Designing a minibinder against an RNA polymerase sigma factor

The target is an RNA polymerase sigma factor from a Bacteroidota bacterium.

Target sequence: MIFLKNKTGSVKDFSDEDLVAAILKSKDRAQQRSLQEELYVRYADKVFQKCKTIVKDTETAKDLTHDILVKIFLKLGSFRGTSPFHFWVLAIAYNHCISYLNKEKRLPKTDFDHHAHQFSTEADDDLEQKLLTEVRLEQLEQAFEYLKEDERLVLLMRYQDGLSIKEIADYLNLGESAVKMRLKRTRDRLAQIIQENESKS

Starting binder sequence: MSLEEVLKEIYSEFEEKVKEAKSEEEVIKIFKEFEDQVREALEEFGVPITEEIEDEIFRALIFPIFYVQENLER

This is the structural model for those sequences.
Amino acid sequence: MIFLKNKTGSVKDFSDEDLVAAILKSKDRAQQRSLQEELYVRYADKVFQKCKTIVKDTETAKDLTHDILVKIFLKLGSFRGTSPFHFWVLAIAYNHCISYLNKEKRLPKTDFDHHAHQFSTEADDDLEQKLLTEVRLEQLEQAFEYLKEDERLVLLMRYQDGLSIKEIADYLNLGESAVKMRLKRTRDRLAQIIQENESKS
Amino acid sequence: MSLEEVLKEIYSEFEEKVKEAKSEEEVIKIFKEFEDQVREALEEFGVPITEEIEDEIFRALIFPIFYVQENLER
């Protein structure tokens, strides 16, 4: 029996895109709900961990996660399949987190020079290269906890999720030069924290 | 009324009200209002609100939202 051969792993073996396509095509509410449950299981914790990494506060991360999941299921029919589903989910998650942080006035409106404190040393790519090659993952994770929400956001977008400067600029409603400056300052801040933590040992 | 009858009525009203929503923000607001209503009904019938119960409430409301999307796009 074909169904008996496939019953134990067929839904769990679907790609995200095949799972979403199956949800959209199903005419049986019970089957559709079972498919939706699988999608929920795949993404609920992933969305939560992303939110938690951005905002730190667990209760806020839970609230954001619930809102994002509602948006995902509400907008599921608008997924076109032109890009991987996880990037579509990330877009919803980032847009919601950015909106929240803007309403709380926790994102800088501009990287405009506020005082002499912003003068940058001429940092070519050497500091970025050192940070990526010489720093242990554990040191990076520990230092990351000292960053502000906007600093964590831009690093996650660029280095964990691989977004381009242009994509980050679009998300944050900033110029590309402002994004580059924020990334540079945040990398410098992270490196400084790592050096300070090593001195405390 | 039994708990099952109360919950069935809450879920029916939820689906009707989300169909009237005009924005994602309204859907989220209605969703949260009905989470509260389900939680309150459970508490009135002596059901303790554990994390497992909170997850069941969320799941009961989130999957029907797909059918609202279908109606909004007609």
């Amino acid at each position: 029996m074909i169904f008996l051969k496939n019953k134990t792993g067929s839904v769990k073996d679907f790609s995200d895109e095949d799972l979403v396509a199956a949800i959209l095509k199903s005419k049986d509410r019970a089957q559709q709900r079972s498919l939706q449950e699988e999608l929920y299981v795949r993404y609920a914790d992933k969305v939560f961990q992303k939110c938690k990494t951005i905002v730190k506060d667990t209760e806020t991360a839970k609230d954001l996660t619930h809102d994002i999941l509602v948006k995902i299921f509400l907008k599921l029919g608008s997924f076109r399949g032109t890009s991987p589903f996880h990037f579509w989910v990330l877009a919803i998650a980032y847009n919601h987190c950015i909106s929240y942080l803007n309403k709380e006035k926790r994102l800088p409106k501009t990287d405009f020079d506020h005082h002499a404190h912003q003068f940058s040393t001429e940092a070519d790519d050497d500091l970025e290269q050192k940070l990526l090659t010489e720093v242990r993952l554990e040191q990076l994770e520990q230092a990351f906890e000292y960053l502000k929400e906007d600093e964590r956001l831009v690093l996650l977008m660029r280095y964990q999720d691989g977004l381009s400067i242009k994509e980050i600029a679009d998300y944050l409603n900033l110029g590309e030069s402002a994004v580059k400056m924020r990334l540079k300052r945040t990398r410098d801040r992270l490196a400084q924290i790592i050096q300070e933590n090593e001195s405390k040992s | 009324m039994s708990l099952e009858e109360v919950l069935k009525e809450i879920y029916s009203e939820f689906e009707e009200k989300v169909k009237e929503a005009k924005s994602e923000e309204e859907v989220i607001k209605i969703f949260k209002e009905f989470e509260d209503q389900v939680r309150e009904a459970l508490e009135e019938f002596g059901v303790p609100i554990t994390e497992e119960i909170e997850d069941e409430i969320f799941r009961a409301l989130i999957f029907p939202i797909f059918y609202v999307q279908e109606n909004l796009e007609r």

Every structure and binding effect described here is predicted by computer rather than measured.

Q: Do the mutations E25→D and K32→H make the starting design a better binder?

A: No, it is predicted to be about the same. Binder position 25 has no lasting contact either way. At position 32, histidine replaces a salt bridge to target D67 with a hydrogen bond, which may be an adequate substitute. The starting design remains our baseline.

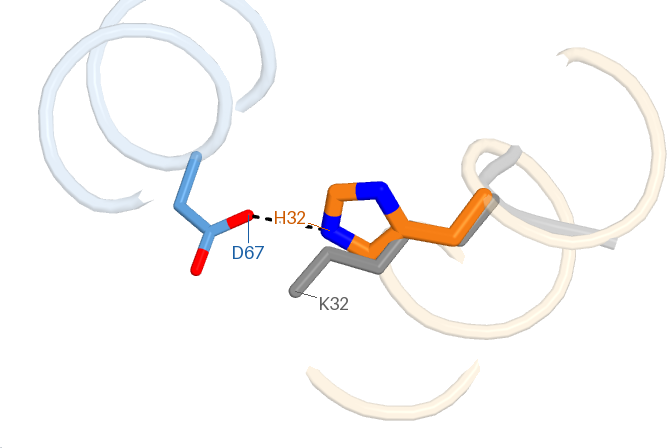
Binder K32→H beside target D67, with the old side chain gray, the new one orange and the target blue. The close-ups each come from a single predicted structure, whose polar contacts are dashed; a bond that most other predictions lack is treated as absent in the text.

Q: Does the variant with E54→R and F63→Q bind more tightly than the baseline?

A: Yes, more tightly, by prediction. On the binder's third helix, E54 has no stable partner, whereas arginine pairs with target D63 and rests against H66. Binder F63 lies across target R33, Q36, E37, Y40 and F73; glutamine keeps R33 and hydrogen-bonds to Q32 and the R29 backbone. Both mutations plausibly suit these polar surroundings, and both enter the new baseline.

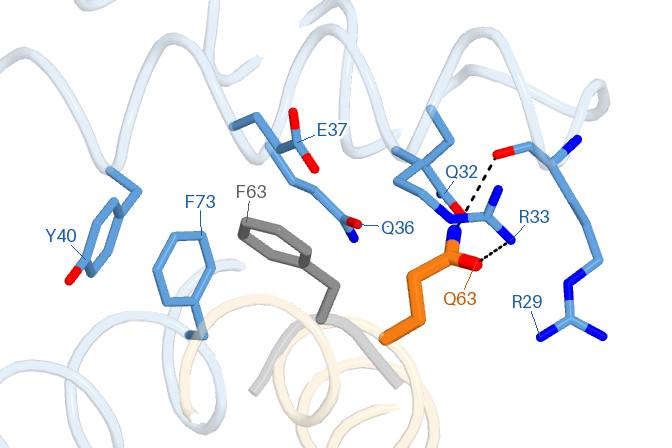
Binder F63→Q with target R29, Q32, R33, Q36, E37, Y40 and F73.

Q: Is K32→Q with E51→D deleterious to binding?

A: No, it is modelled as neutral. Binder position 32 again trades its salt bridge to target D67 for a hydrogen bond, and the shorter acid at 51 still pairs with target K62. Keeping both partners may be enough. The baseline stands.

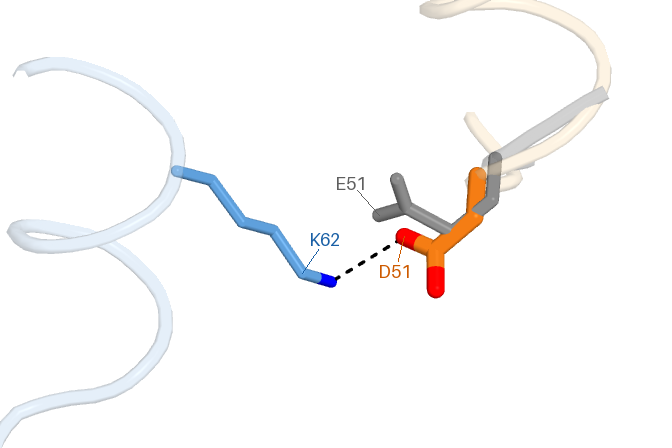
Binder E51→D beside target K62.

Q: What do F58→H and R59→I do to the strength of the complex?

A: They are predicted to weaken it. Binder F58 sits against target Y40, H66, L69 and V70. Histidine hydrogen-bonds to Y40 but lets go of L69 and V70, perhaps a poor exchange on a nonpolar patch. Isoleucine at 59 still meets target E37 and Y40, though without a positive charge. Neither mutation is kept.

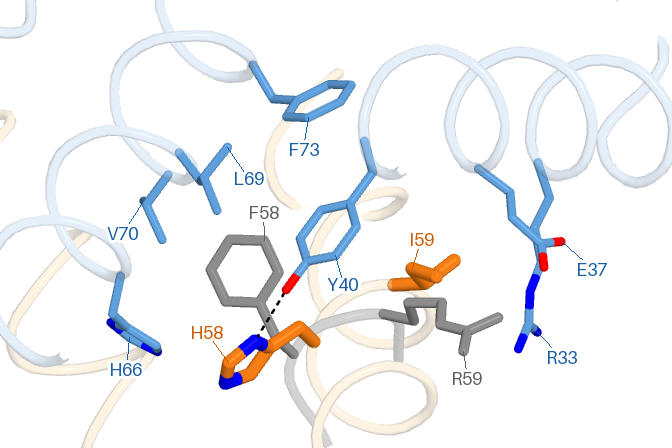
Binder F58→H and R59→I with target residues including E37, Y40, H66, L69 and V70.

Q: What is the verdict on E35→A with R54→Y: tighter, looser or the same?

A: Far looser, as computed. Alanine gives up binder E35's hydrogen bond to target H66. Tyrosine at 54 still leans on H66 but cannot form arginine's salt bridge to target D63. Losing both polar links together may explain the drop. We keep the baseline.

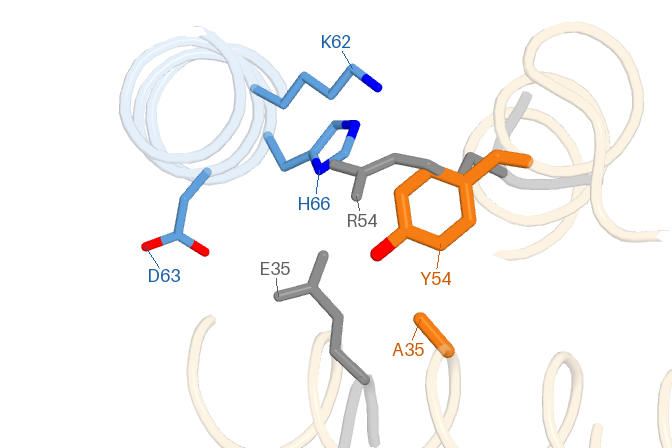
Binder R54→Y and E35→A with target K62, D63 and H66.

Q: Do F66→L and Q69→V make this a better binder?

A: No, the prediction is a much worse one. Binder F66 reaches target I23, L24, Q32 and L76, while leucine here meets only Q36. Valine at 69 retains target L74, although its branched side chain is generally less comfortable in a helix. This trial cannot separate the two effects, and both mutations are dropped.

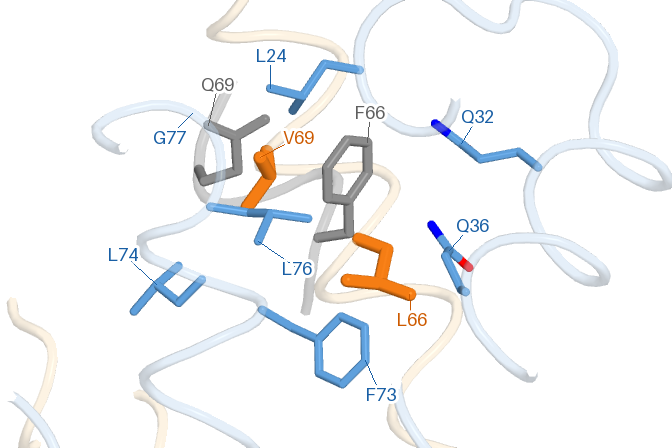
Binder F66→L and Q69→V with target residues including L24, Q32, Q36, L74 and L76.

Q: Does the variant with V27→A and F58→M bind more tightly than the baseline?

A: No, it is expected to bind less tightly. On the binder's second helix, alanine loses valine's contact with target L74. Methionine keeps all of F58's neighbours and adds target F73, so any cost there might come from replacing a rigid ring with a flexible chain. The baseline is unchanged.

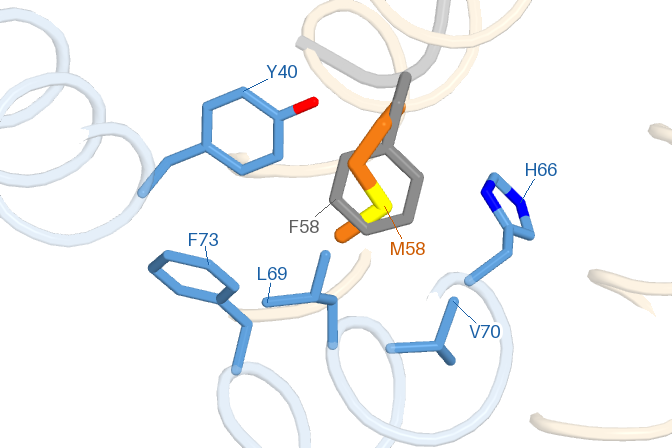
Binder F58→M with target Y40, H66, L69, V70 and F73.

Q: Is F31→Y with R59→F deleterious to binding?

A: Yes, it is predicted to be deleterious. Yet tyrosine adds a hydrogen bond to target H66, and phenylalanine extends position 59's reach from target E37 and Y40 to R33 and Q36. These gains do not explain the result, though elsewhere binder E24 loses its hold on target K71 and L74. The pair is set aside.

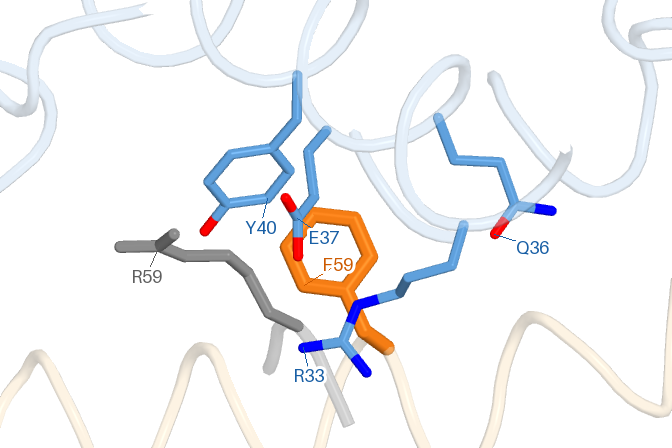
Binder R59→F with target R33, Q36, E37 and Y40.

Q: What do E35→D and Q69→N do to the strength of the complex?

A: Nothing notable, in the model. Each side chain shortens by one carbon. Binder D35 loses the hydrogen bond to target H66, suggesting that this bond is dispensable, while binder N69 stays against target L74. The baseline carries on.

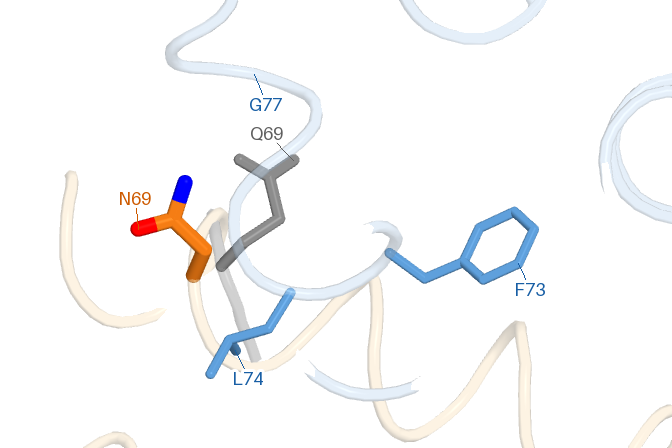
Binder Q69→N with target F73, L74 and G77.

Q: Is binding tighter, looser or the same with E24→M and E35→D?

A: Much looser, by prediction. Methionine remains against target K71, L74 and K75 but forfeits binder E24's salt bridges to the lysines. Binder D35 only grazes target H66. Since E35→D is tolerated in the previous trial, the lost charge at 24 is the likelier cause. Neither is adopted.

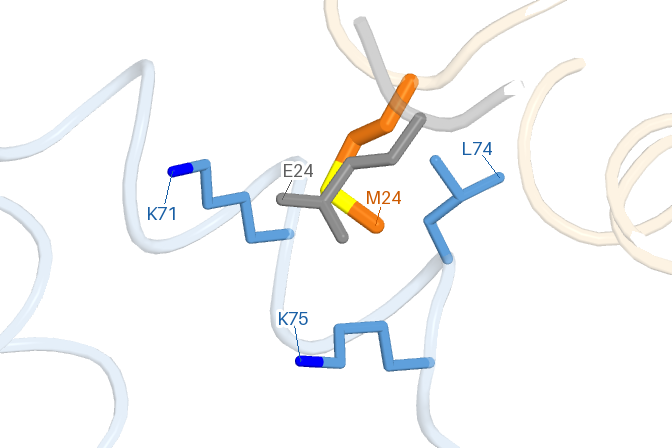
Binder E24→M with target K71, L74 and K75.

Q: Do E24→Q and Q63→D make this a better binder?

A: No, it is computed to be far worse. Glutamine at binder position 24 has roughly glutamate's shape but loses the salt bridges to target K71 and K75. Aspartate at binder position 63 exchanges glutamine's hydrogen bonds for salt bridges to target R29 and R33. Charge at 24 again seems important, although the aspartate may share the blame. The baseline holds.

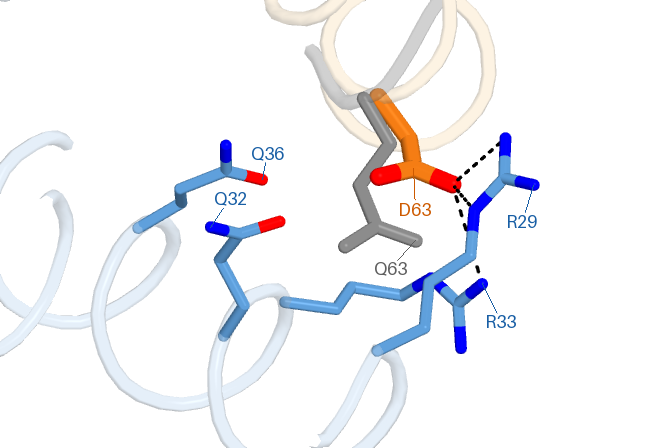
Binder Q63→D with target R29, Q32, R33 and Q36.

Q: Does the variant with R54→H and F58→W bind more tightly than the baseline?

A: No, far less tightly, as modelled. Histidine loses arginine's contacts with target D63 and H66. Tryptophan keeps F58's partners and adds target F73, but binder I62 parts from target Q36 and Y40. The missing salt bridge, the bulkier ring or both could be responsible. Both are discarded.

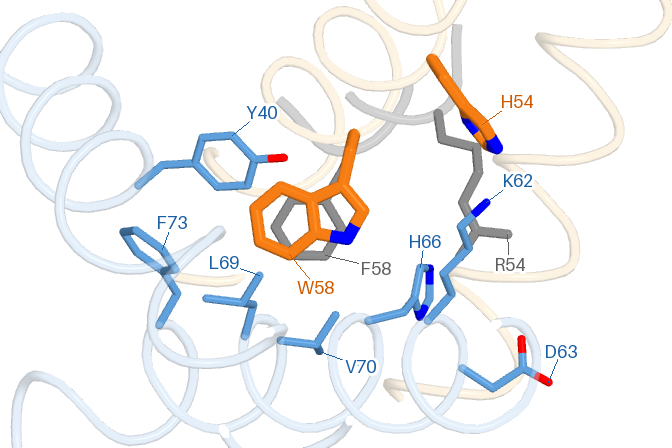
Binder F58→W and R54→H with target residues including Y40, D63, H66 and F73.

Q: Is E35→K with Y67→K deleterious to binding?

A: No, its predicted effect is neutral. Binder position 35 swaps a hydrogen bond to target H66 for a salt bridge to D63, and no longer puts an acid near target D67. Lysine at binder position 67 loses tyrosine's contacts with target R29 and Q32. These effects may cancel, or each may be small. The baseline stays.

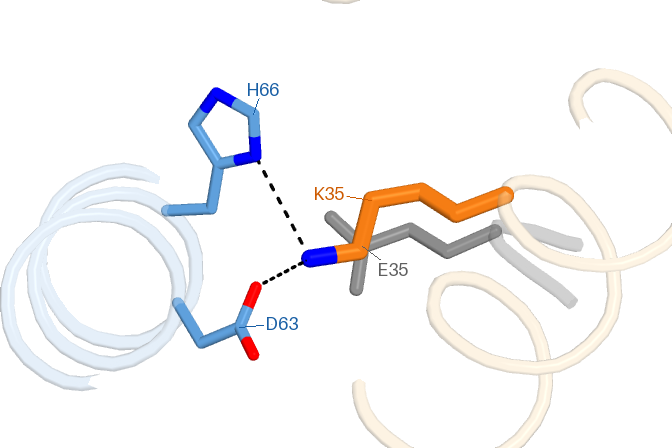
Binder E35→K with target D63 and H66.

Q: What do F31→H and F66→L do to the strength of the complex?

A: Nothing notable is predicted. Binder H31 keeps target V70 and hydrogen-bonds to H66, while leucine retains only target Q32 among F66's partners. Leucine can thus be tolerated, so the earlier large loss may owe more to Q69→V or to that combination. We retain the baseline.

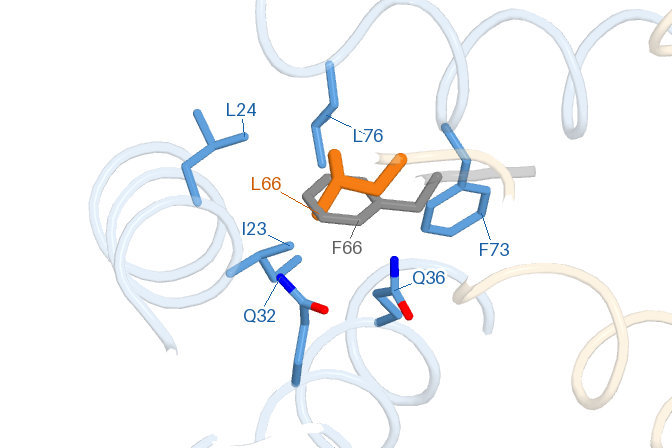
Binder F66→L with target I23, L24, Q32, Q36, F73 and L76.

Q: What is the verdict on I28→T with F58→I: tighter, looser or the same?

A: Far looser, in the prediction. Binder I28 lies against target V70 and K71, whereas threonine merely brushes K71. Isoleucine at 58 keeps target Y40 and H66 but loses L69 and V70. Both helices give up contact with the same nonpolar patch, a plausible cause. Neither mutation goes forward.

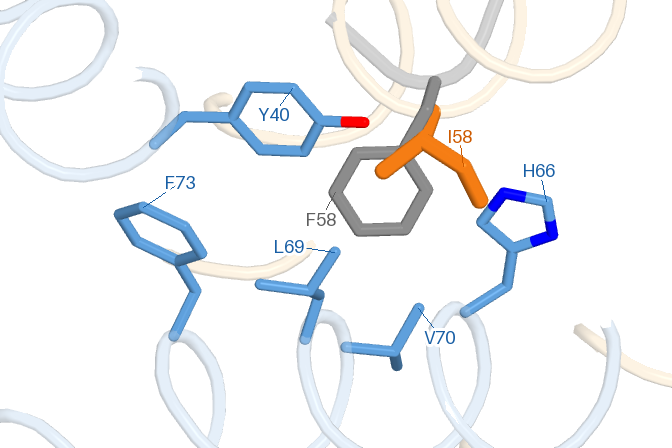
Binder F58→I with target Y40, H66, L69, V70 and F73.

Q: Do E24→D and F66→L make this a better binder?

A: No, its computed binding is hardly different. Binder D24 loses target K71 but keeps L74 and the salt bridge to K75, supporting the idea that charge matters more than length here. Binder L66 holds target Q32 and L76 while releasing I23 and L24. The baseline remains.

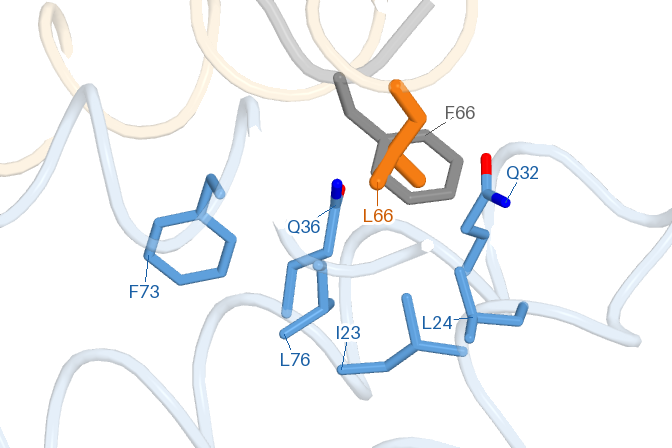
Binder F66→L among target I23, L24, Q32, Q36, F73 and L76.

Q: Does the variant with I28→V and R59→F bind more tightly than the baseline?

A: Yes, it is predicted to bind more tightly. Valine keeps target K71 and trades V70 for D67. Phenylalanine spreads over target R33, Q36, E37 and Y40, where arginine meets only the last two, and its flat ring may suit the carbon-rich parts of those side chains. Binder E25 takes over from E24 in pairing with target K71, binder E56 gains a salt bridge to target R33, and binder E51 loses its bridge to target K62. Neither mutation can claim sole credit, and both join the baseline.

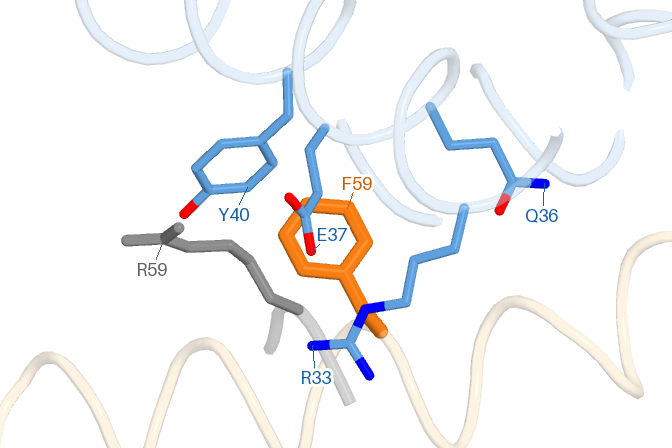
Binder R59→F beside target R33, Q36, E37 and Y40.

Q: Is K17→E with F31→Y deleterious to binding?

A: Yes, strongly so, as modelled. Position 17, on the binder's first helix, has no lasting target contact in either form. Tyrosine at 31 keeps target V70 but loses H66, and binder V28 slips from target D67. F31→Y now appears in two losses, suggesting that its hydroxyl fits poorly, though an indirect effect of the charge reversal is possible. The baseline is kept.

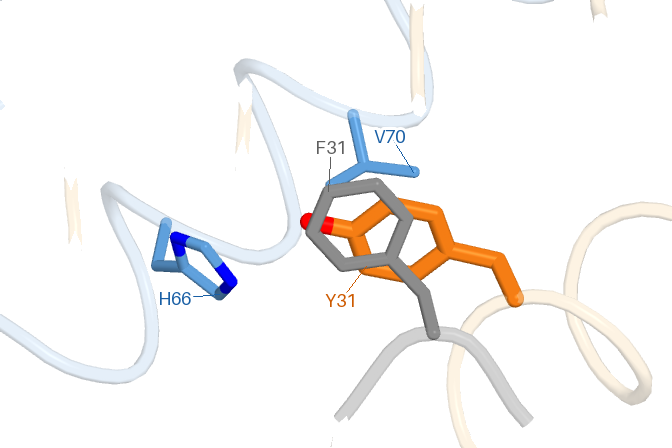
Binder F31→Y with target H66 and V70.

The best design overall carries I28→V, E54→R, R59→F and F63→Q. It is predicted to bind far better than the starting design, with a confidently modelled interface.

Final binder sequence: MSLEEVLKEIYSEFEEKVKEAKSEEEVVKIFKEFEDQVREALEEFGVPITEEIRDEIFFALIQPIFYVQENLER

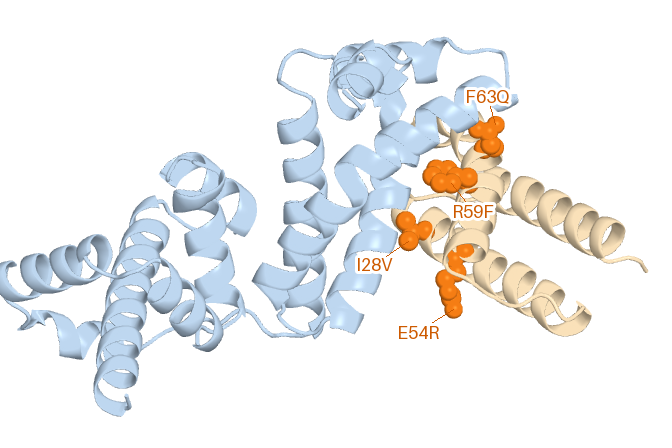
The whole final complex, with the target pale blue, the binder pale orange and the side chains that differ from the start as orange spheres.

What, then, does this target want? Because the mutations come in pairs, lessons about single positions are inferences. The predictions favor two binder helices covering the largely nonpolar surface of target Y40, L69, V70, F73 and L74, using binder V27, F31, F58, I62 and I65. Phenylalanine is the safest choice at 58, since every trial replacing it fares worse. They also favor phenylalanine at 59 together with valine at 28.

Around that core, the predictions favor an acid at binder position 24, facing target K75, and arginine at 54 together with glutamine at 63. In the final model, however, R54 has no steady contact and Q63 hydrogen-bonds to target Q36, so their exact roles are uncertain. Binder positions 32, 35, 66 and 67 appear more forgiving. The choices to avoid are those that accompany predicted losses: an uncharged residue at 24, alanine at 27, threonine at 28, tyrosine at 31, tyrosine or histidine at 54, isoleucine at 59, aspartate at 63 and valine at 69.